Side-chain changes in a nanobody against a LysR-family regulator

The target was a LysR-family helix-turn-helix regulatory protein from Thermoactinomycetaceae, or possibly one domain of it. Its site was mostly helical and mixed nonpolar with charged side chains. All structures and binding effects here were computed rather than measured, and may be mistaken.

Target sequence: MEIYQLRYFLTIVKCKNFTKAAKQLHITQPALSKQMKCLEEEMRQKLLLRTRKGVQLTPEGKLLKKHAETILMEVEKVNQYIKKESV

Starting nanobody: QVQLQESGGGLVQAGGSLRLSCTYSGQNLYSSTIGWFRQAPGKERETVATIFLLIGITQYADAVKGRFTISRDNAKDTVYLEMNSLKPEDTAVYYCASWRDNDDDEGSYNWGQGTQVTVSS

Modelled complex:
Amino acid sequence: MEIYQLRYFLTIVKCKNFTKAAKQLHITQPALSKQMKCLEEEMRQKLLLRTRKGVQLTPEGKLLKKHAETILMEVEKVNQYIKKESV
Amino acid sequence: QVQLQESGGGLVQAGGSLRLSCTYSGQNLYSSTIGWFRQAPGKERETVATIFLLIGITQYADAVKGRFTISRDNAKDTVYLEMNSLKPEDTAVYYCASWRDNDDDEGSYNWGQGTQVTVSS
């Protein structure tokens, strides 16, 4: 499980659309879809569902979303503290 | 309890530019979305642009795409709306608001006081 996969995952969650998420990430939709399939295979769980109303989360996807937000928050804090001290 | 304060509104000629600021305070807002909204007299409030603070995902209304840019400065706890190529139809009171995208909780929005933008022809 890689940090960039968590960013991809949360981008899909916020955009509710694979194509829109891929545009914001500056990658192709097939590449984004492949990375999410790899993540789901590693977790051995479905995380995302495509429905008529767009992309929705499974219960496991909701659990991942909560933890991914915490992980990425800590990454942002580390970057902020280190960059602020480099002056 | 999130507090939001807008600034940067004013009078500008058509084709001109303004930058609005939304300074926020409160507990850790990284999991929050901040958005700019606007309301012209006699019209419904409409979404202009949003940003998810944690990873910087942005969304824009079609009417402002290519002209407006939303951005963040996490060190200053501030979100900006850079407005370029302004038109008289952009005249409105601009509000910033924050919310979390959990559930259908309509009561979770926190609103600023608003700042007037007037674009003269």

Numbering is sequential along each chain, with no antibody scheme. At the start, the nanobody's CDR1 lay against target M73, E76 and K77, CDR2 spanned L10, T11, K14, Q24, E69, L72 and M73, and CDR3 reached K14. Every variant was made from the running best, initially this nanobody.

The first variant changed I to V at position 55 in CDR2 and D to E at position 101 in CDR3. I55 had rested on target L10 and T11, while D101 formed a salt bridge with target K14. It was predicted to bind worse. No reliable pose emerged, so either the shorter nonpolar side chain or the longer acid could have been responsible.

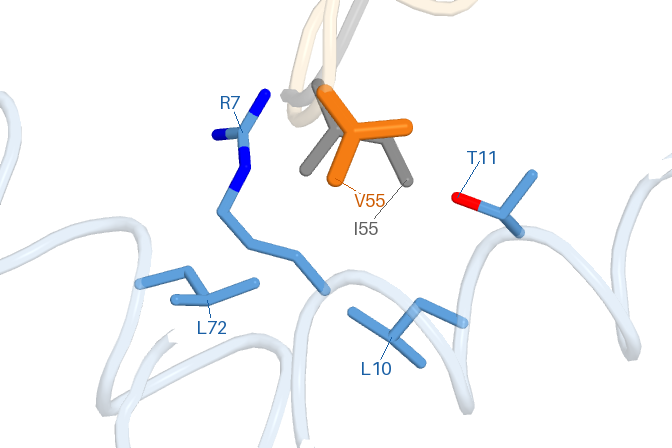
I to V at position 55 near target L10 and T11, with the old side chain gray, the new one orange and target residues blue. Dashes in these pictures mark polar contacts in a single prediction; some don't hold up in repeat predictions, and the text doesn't count them.

Next came L to T at position 54 in CDR2 and N to G at position 102 in CDR3. L54 had lain against target E69, L72 and M73, whereas N102 had no lasting contact. Predicted binding was worse, and the placement uncertain. Small, polar threonine may have covered that patch poorly, or glycine may have loosened CDR3.

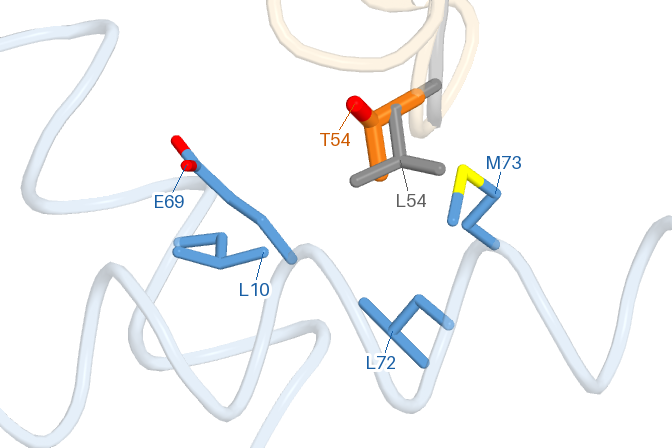
L to T at position 54, beside target E69, L72 and M73.

S to Y at position 31 in CDR1 was paired with F to T at position 52 in CDR2. S31 had no regular partner, and F52 leaned on target K14. The pair was predicted to bind worse and could not be placed reliably. Added bulk at 31 and the lost ring at 52 were both plausible causes.

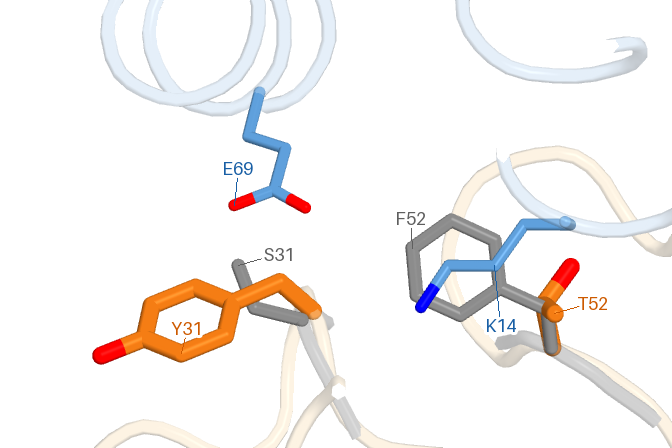
S to Y at position 31 and F to T at position 52, laid onto the earlier pose near target K14 and E69.

Y to F at position 30 removed the hydroxyl from a CDR1 ring lying on target M73, E76 and K77. The variant was predicted to bind about as well and was not kept. Phenylalanine retained those neighbors and added Q80, suggesting that the ring did most of the work.

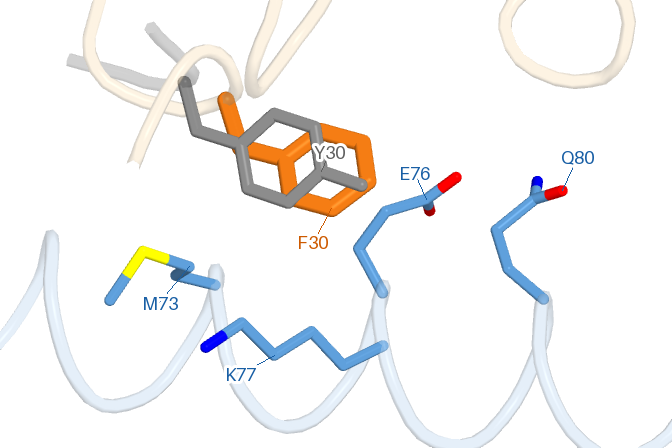
Y to F at position 30, with target M73, E76, K77 and Q80.

In CDR2, I to V at position 57 trimmed a side chain touching target T11 and Q24. This variant was predicted to bind better and became the running best. Valine sat against T11 and K14, perhaps because its smaller size let it settle nearer the lysine.

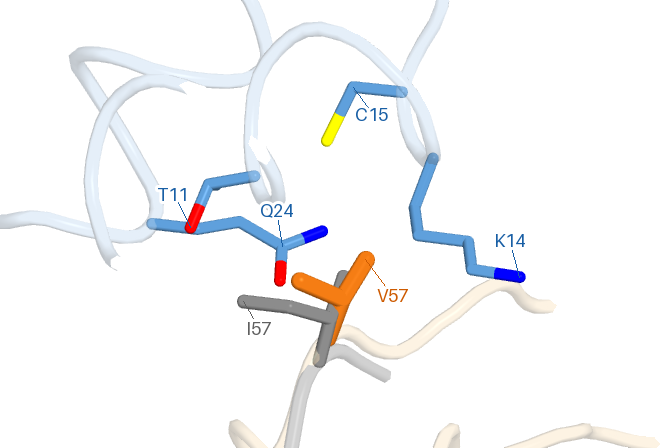
I to V at position 57, among target T11, K14 and Q24.

L to V at position 54 and I to S at position 55 together altered the residues covering target E69, L72, M73, L10 and T11. The result was predicted to bind far worse, with no dependable pose. Shrinking both neighbors probably removed too much nonpolar surface.

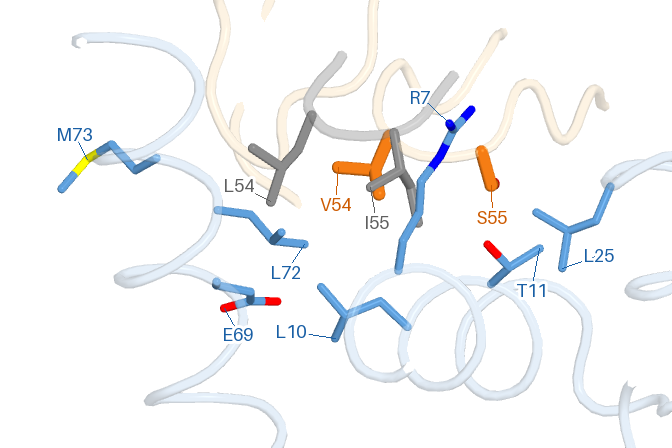
L to V at position 54 and I to S at position 55, near target L10, T11, L72 and M73.

S to F at position 31 replaced a serine that only grazed target E69 and M73. Predicted binding became far worse. Although no pose was trustworthy, the likely reading was that a large ring did not fit so close to the helix.

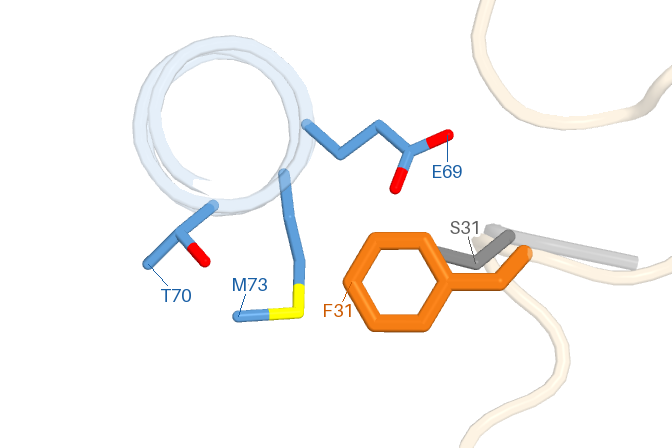
S to F at position 31, facing target E69, T70 and M73.

Another variant combined T to D at position 33 in CDR1 with D to Y at position 103 in CDR3. T33 had no stable contact, and D103 brushed target K62 and K66. It was predicted to bind better, and both changes were carried forward. D33 formed a salt bridge with target K14. Y103 lay against target L57, K62 and K65 and hydrogen-bonded to the L57 backbone, while nanobody D104 gained a salt bridge with K62. Charge pairing and a ring against the lysines' hydrocarbon stems could both have helped.

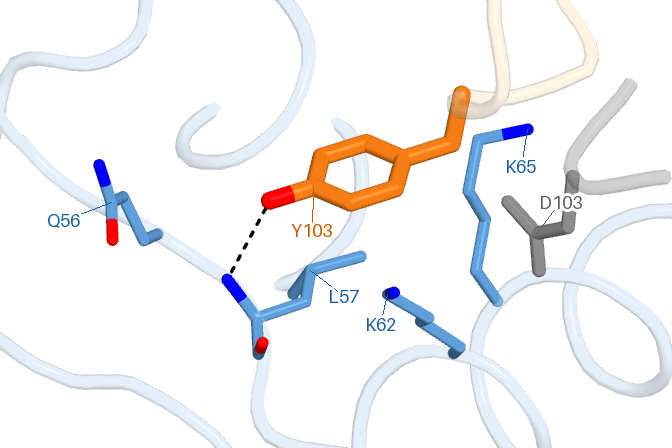
D to Y at position 103 near target L57, K62 and K65, with the old binder laid onto the new pose.

V to W at position 57 enlarged the residue sitting on target T11 and K14. It was predicted to bind far worse and gave no credible pose. Tryptophan was presumably too large for the space.

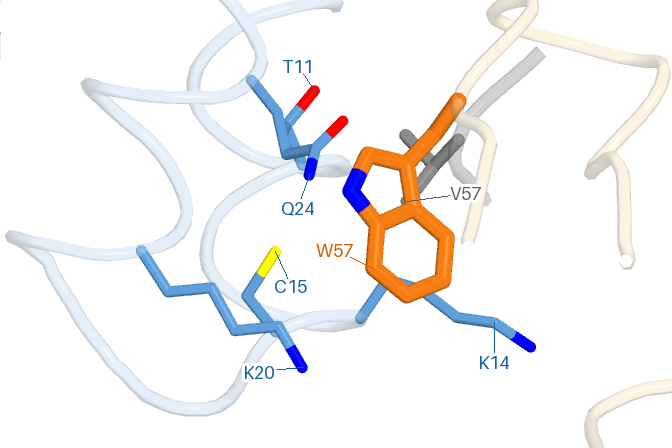
V to W at position 57, with target T11, K14, C15 and Q24.

V to T at position 57 put a hydroxyl in place of one methyl of that same valine, beside target T11 and K14. The prediction was for worse binding. Threonine kept K14 but lost T11. Since the two side chains have similar shapes, nonpolar character seemed to matter.

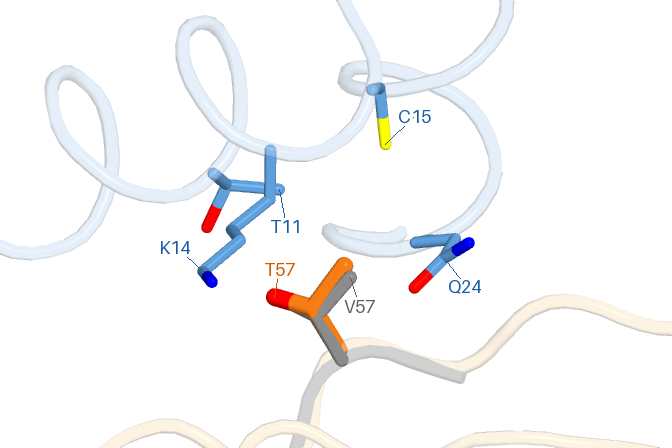
V to T at position 57, near target T11 and K14.

I to V at position 55 was then joined by Y to D at position 103. The isoleucine had touched target L10 and T11, and the tyrosine L57, K62 and K65. This combination was predicted to bind worse. V55 reached only L10, D103 had no lasting partner, and nanobody D104 lost its salt bridge. New contacts from nanobody N28 to target M73 and nanobody N74 to target Q80 apparently did not compensate.

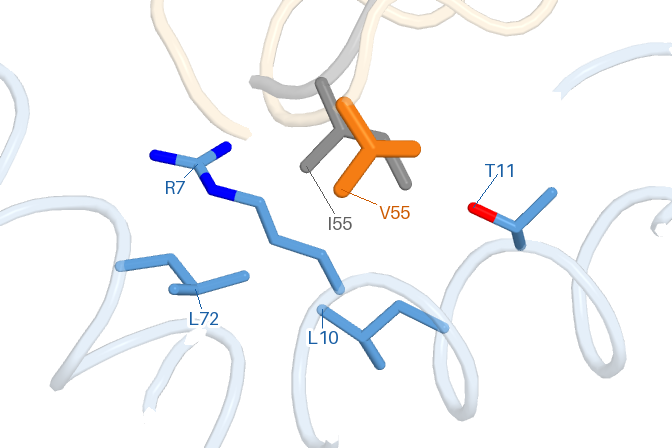
I to V at position 55, with target R7, L10, T11 and L72.

L to V at position 54 came with R to K at position 100 in CDR3. L54 had covered target E69, L72 and M73, while R100 skimmed E69. Binding was predicted to be worse. V54 retained only L72 and K100 made no steady contact, although nanobody Y103 added target Q56. Valine's shorter reach was a plausible cause, but it was not tested alone.

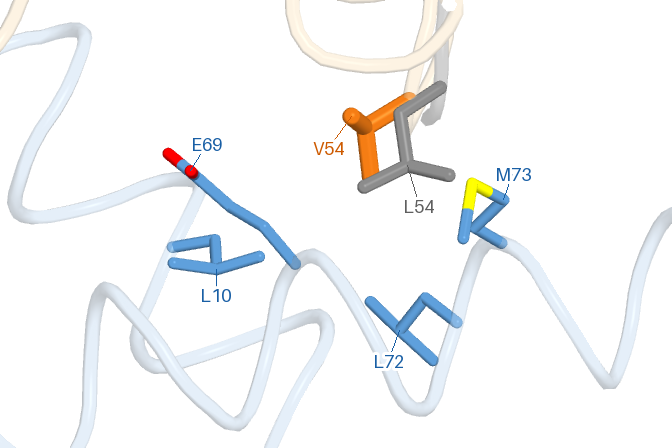
L to V at position 54, beside target E69, L72 and M73.

S to N at position 31 and R to I at position 100 replaced two residues that lightly touched target E69, the serine also grazing M73. Predicted to bind better, this variant became the running best. N31 rested on M73, and I100 had no consistent contact. Asparagine may have filled a gap too small for a ring, though an indirect contribution from I100 remained possible.

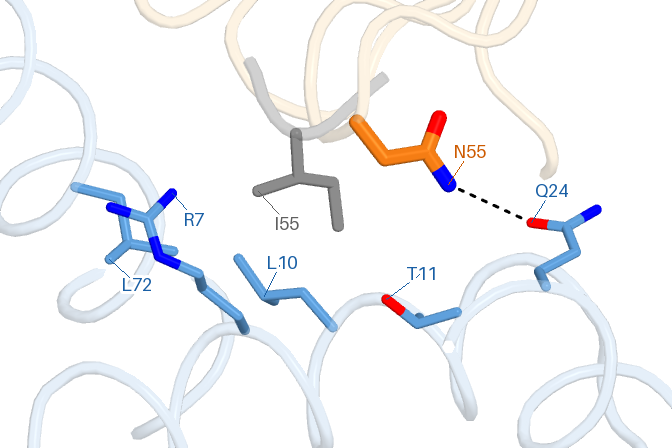
I to N at position 55, a separate variant, near target L10, T11 and Q24.

That separate variant, I to N at position 55, was made just before the changes at 31 and 100, from the running best that still carried S31 and R100. It replaced the isoleucine on target L10 and T11 and was predicted to bind far worse, with no reliable pose. Burying a polar amide against leucine was probably costly. I55 therefore stayed in the design that received N31 and I100.

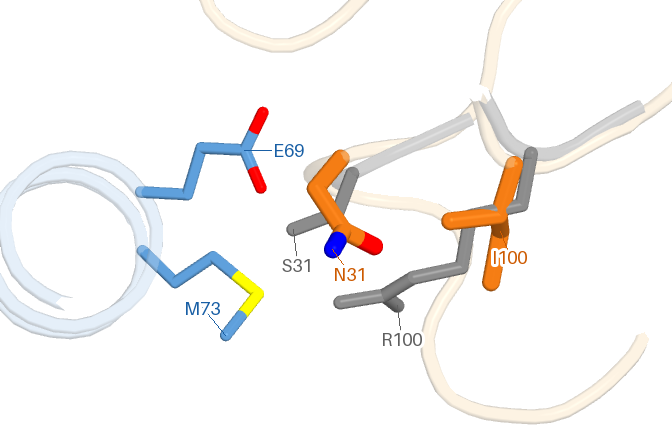
S to N at position 31 and R to I at position 100, with target E69 and M73.

T to P at position 58 altered a CDR2 residue that made a backbone hydrogen bond to target Q24. The variant was predicted to bind worse. Proline still touched Q24, but the bond was gone, probably because proline has no backbone amide hydrogen to donate.

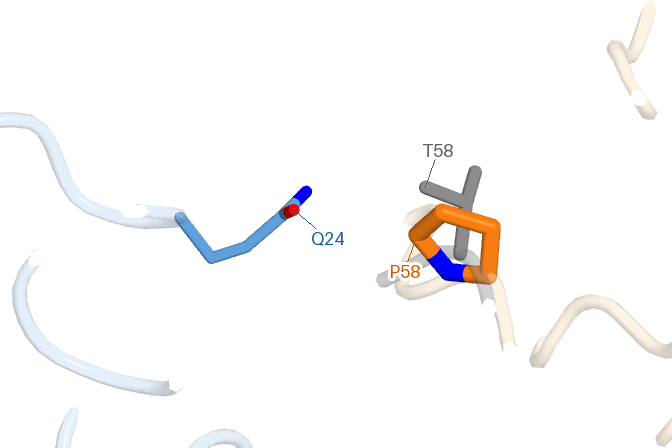
T to P at position 58, next to target Q24.

Y to R at position 30 was combined with L to F at position 54. Y30 by then lay along target M73, E76, K77 and Q80 and hydrogen-bonded to Q80, while L54 met E69, L72 and M73. Far worse binding was predicted, without a settled pose. Arginine may have replaced the ring poorly, or phenylalanine may have crowded the helix.

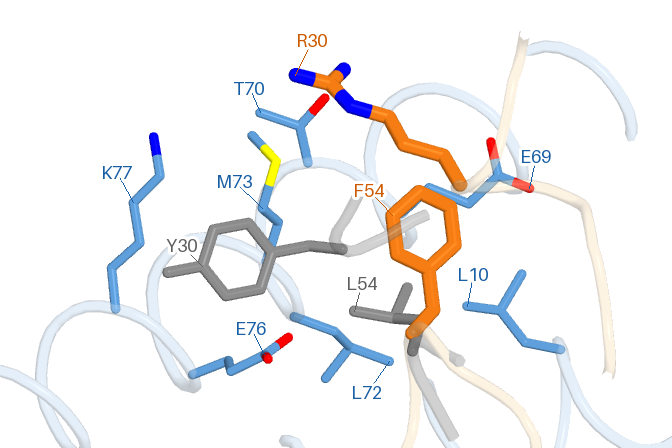
Y to R at position 30 and L to F at position 54, near target E69, L72, M73, E76 and K77.

F to Y at position 52 accompanied I to V at position 55, where the old residues touched target K14, and L10 and T11, respectively. Predicted binding was essentially unchanged, so the running best stood. Y52 kept K14 and gained a hydrogen bond to target E69, while V55 lost T11. The gain and loss may have cancelled.

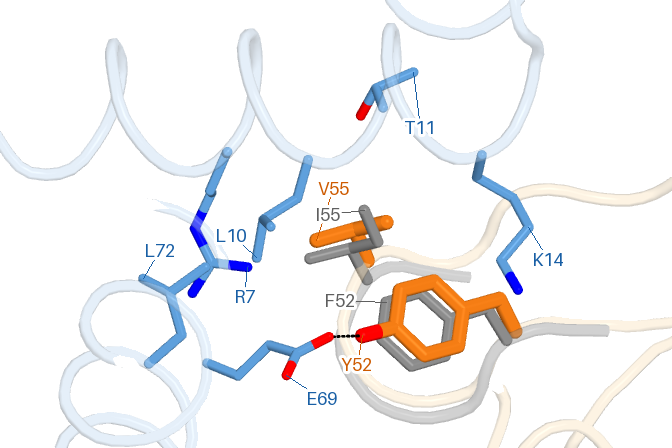
F to Y at position 52 and I to V at position 55, with target L10, T11, K14 and E69.

The overall best carried N31, D33, V57, I100 and Y103. It was predicted to bind far better than the start, with moderate confidence in its modelled interface.

Final nanobody: QVQLQESGGGLVQAGGSLRLSCTYSGQNLYNSDIGWFRQAPGKERETVATIFLLIGVTQYADAVKGRFTISRDNAKDTVYLEMNSLKPEDTAVYYCASWIDNYDDEGSYNWGQGTQVTVSS

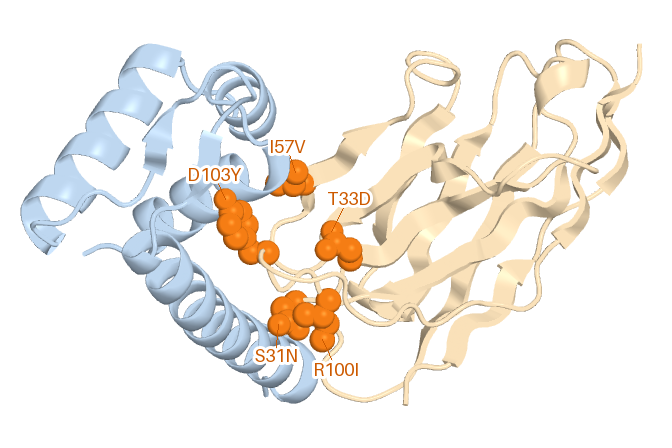
The final complex, with the target pale blue, the nanobody pale orange and side chains that differ from the start as orange spheres.

The predictions favored a closely fitted nonpolar CDR2, with leucine at 54 on target L72 and M73, isoleucine at 55 on L10 and T11, and valine at 57. Target K14 was surrounded by a ring at 52 and acids at 33 and 101, with hydrogen bonds nearby from nanobody T58 and Q59. On the flanks, the preferred design had an aromatic residue at 30 and a modest side chain at 31 against target M73, and tyrosine at 103 with an acid at 104 against target K62. The predictions argued against large rings at 31 or 57, polar residues at 55 or 57, proline at 58 and, from paired changes only, shortening position 54.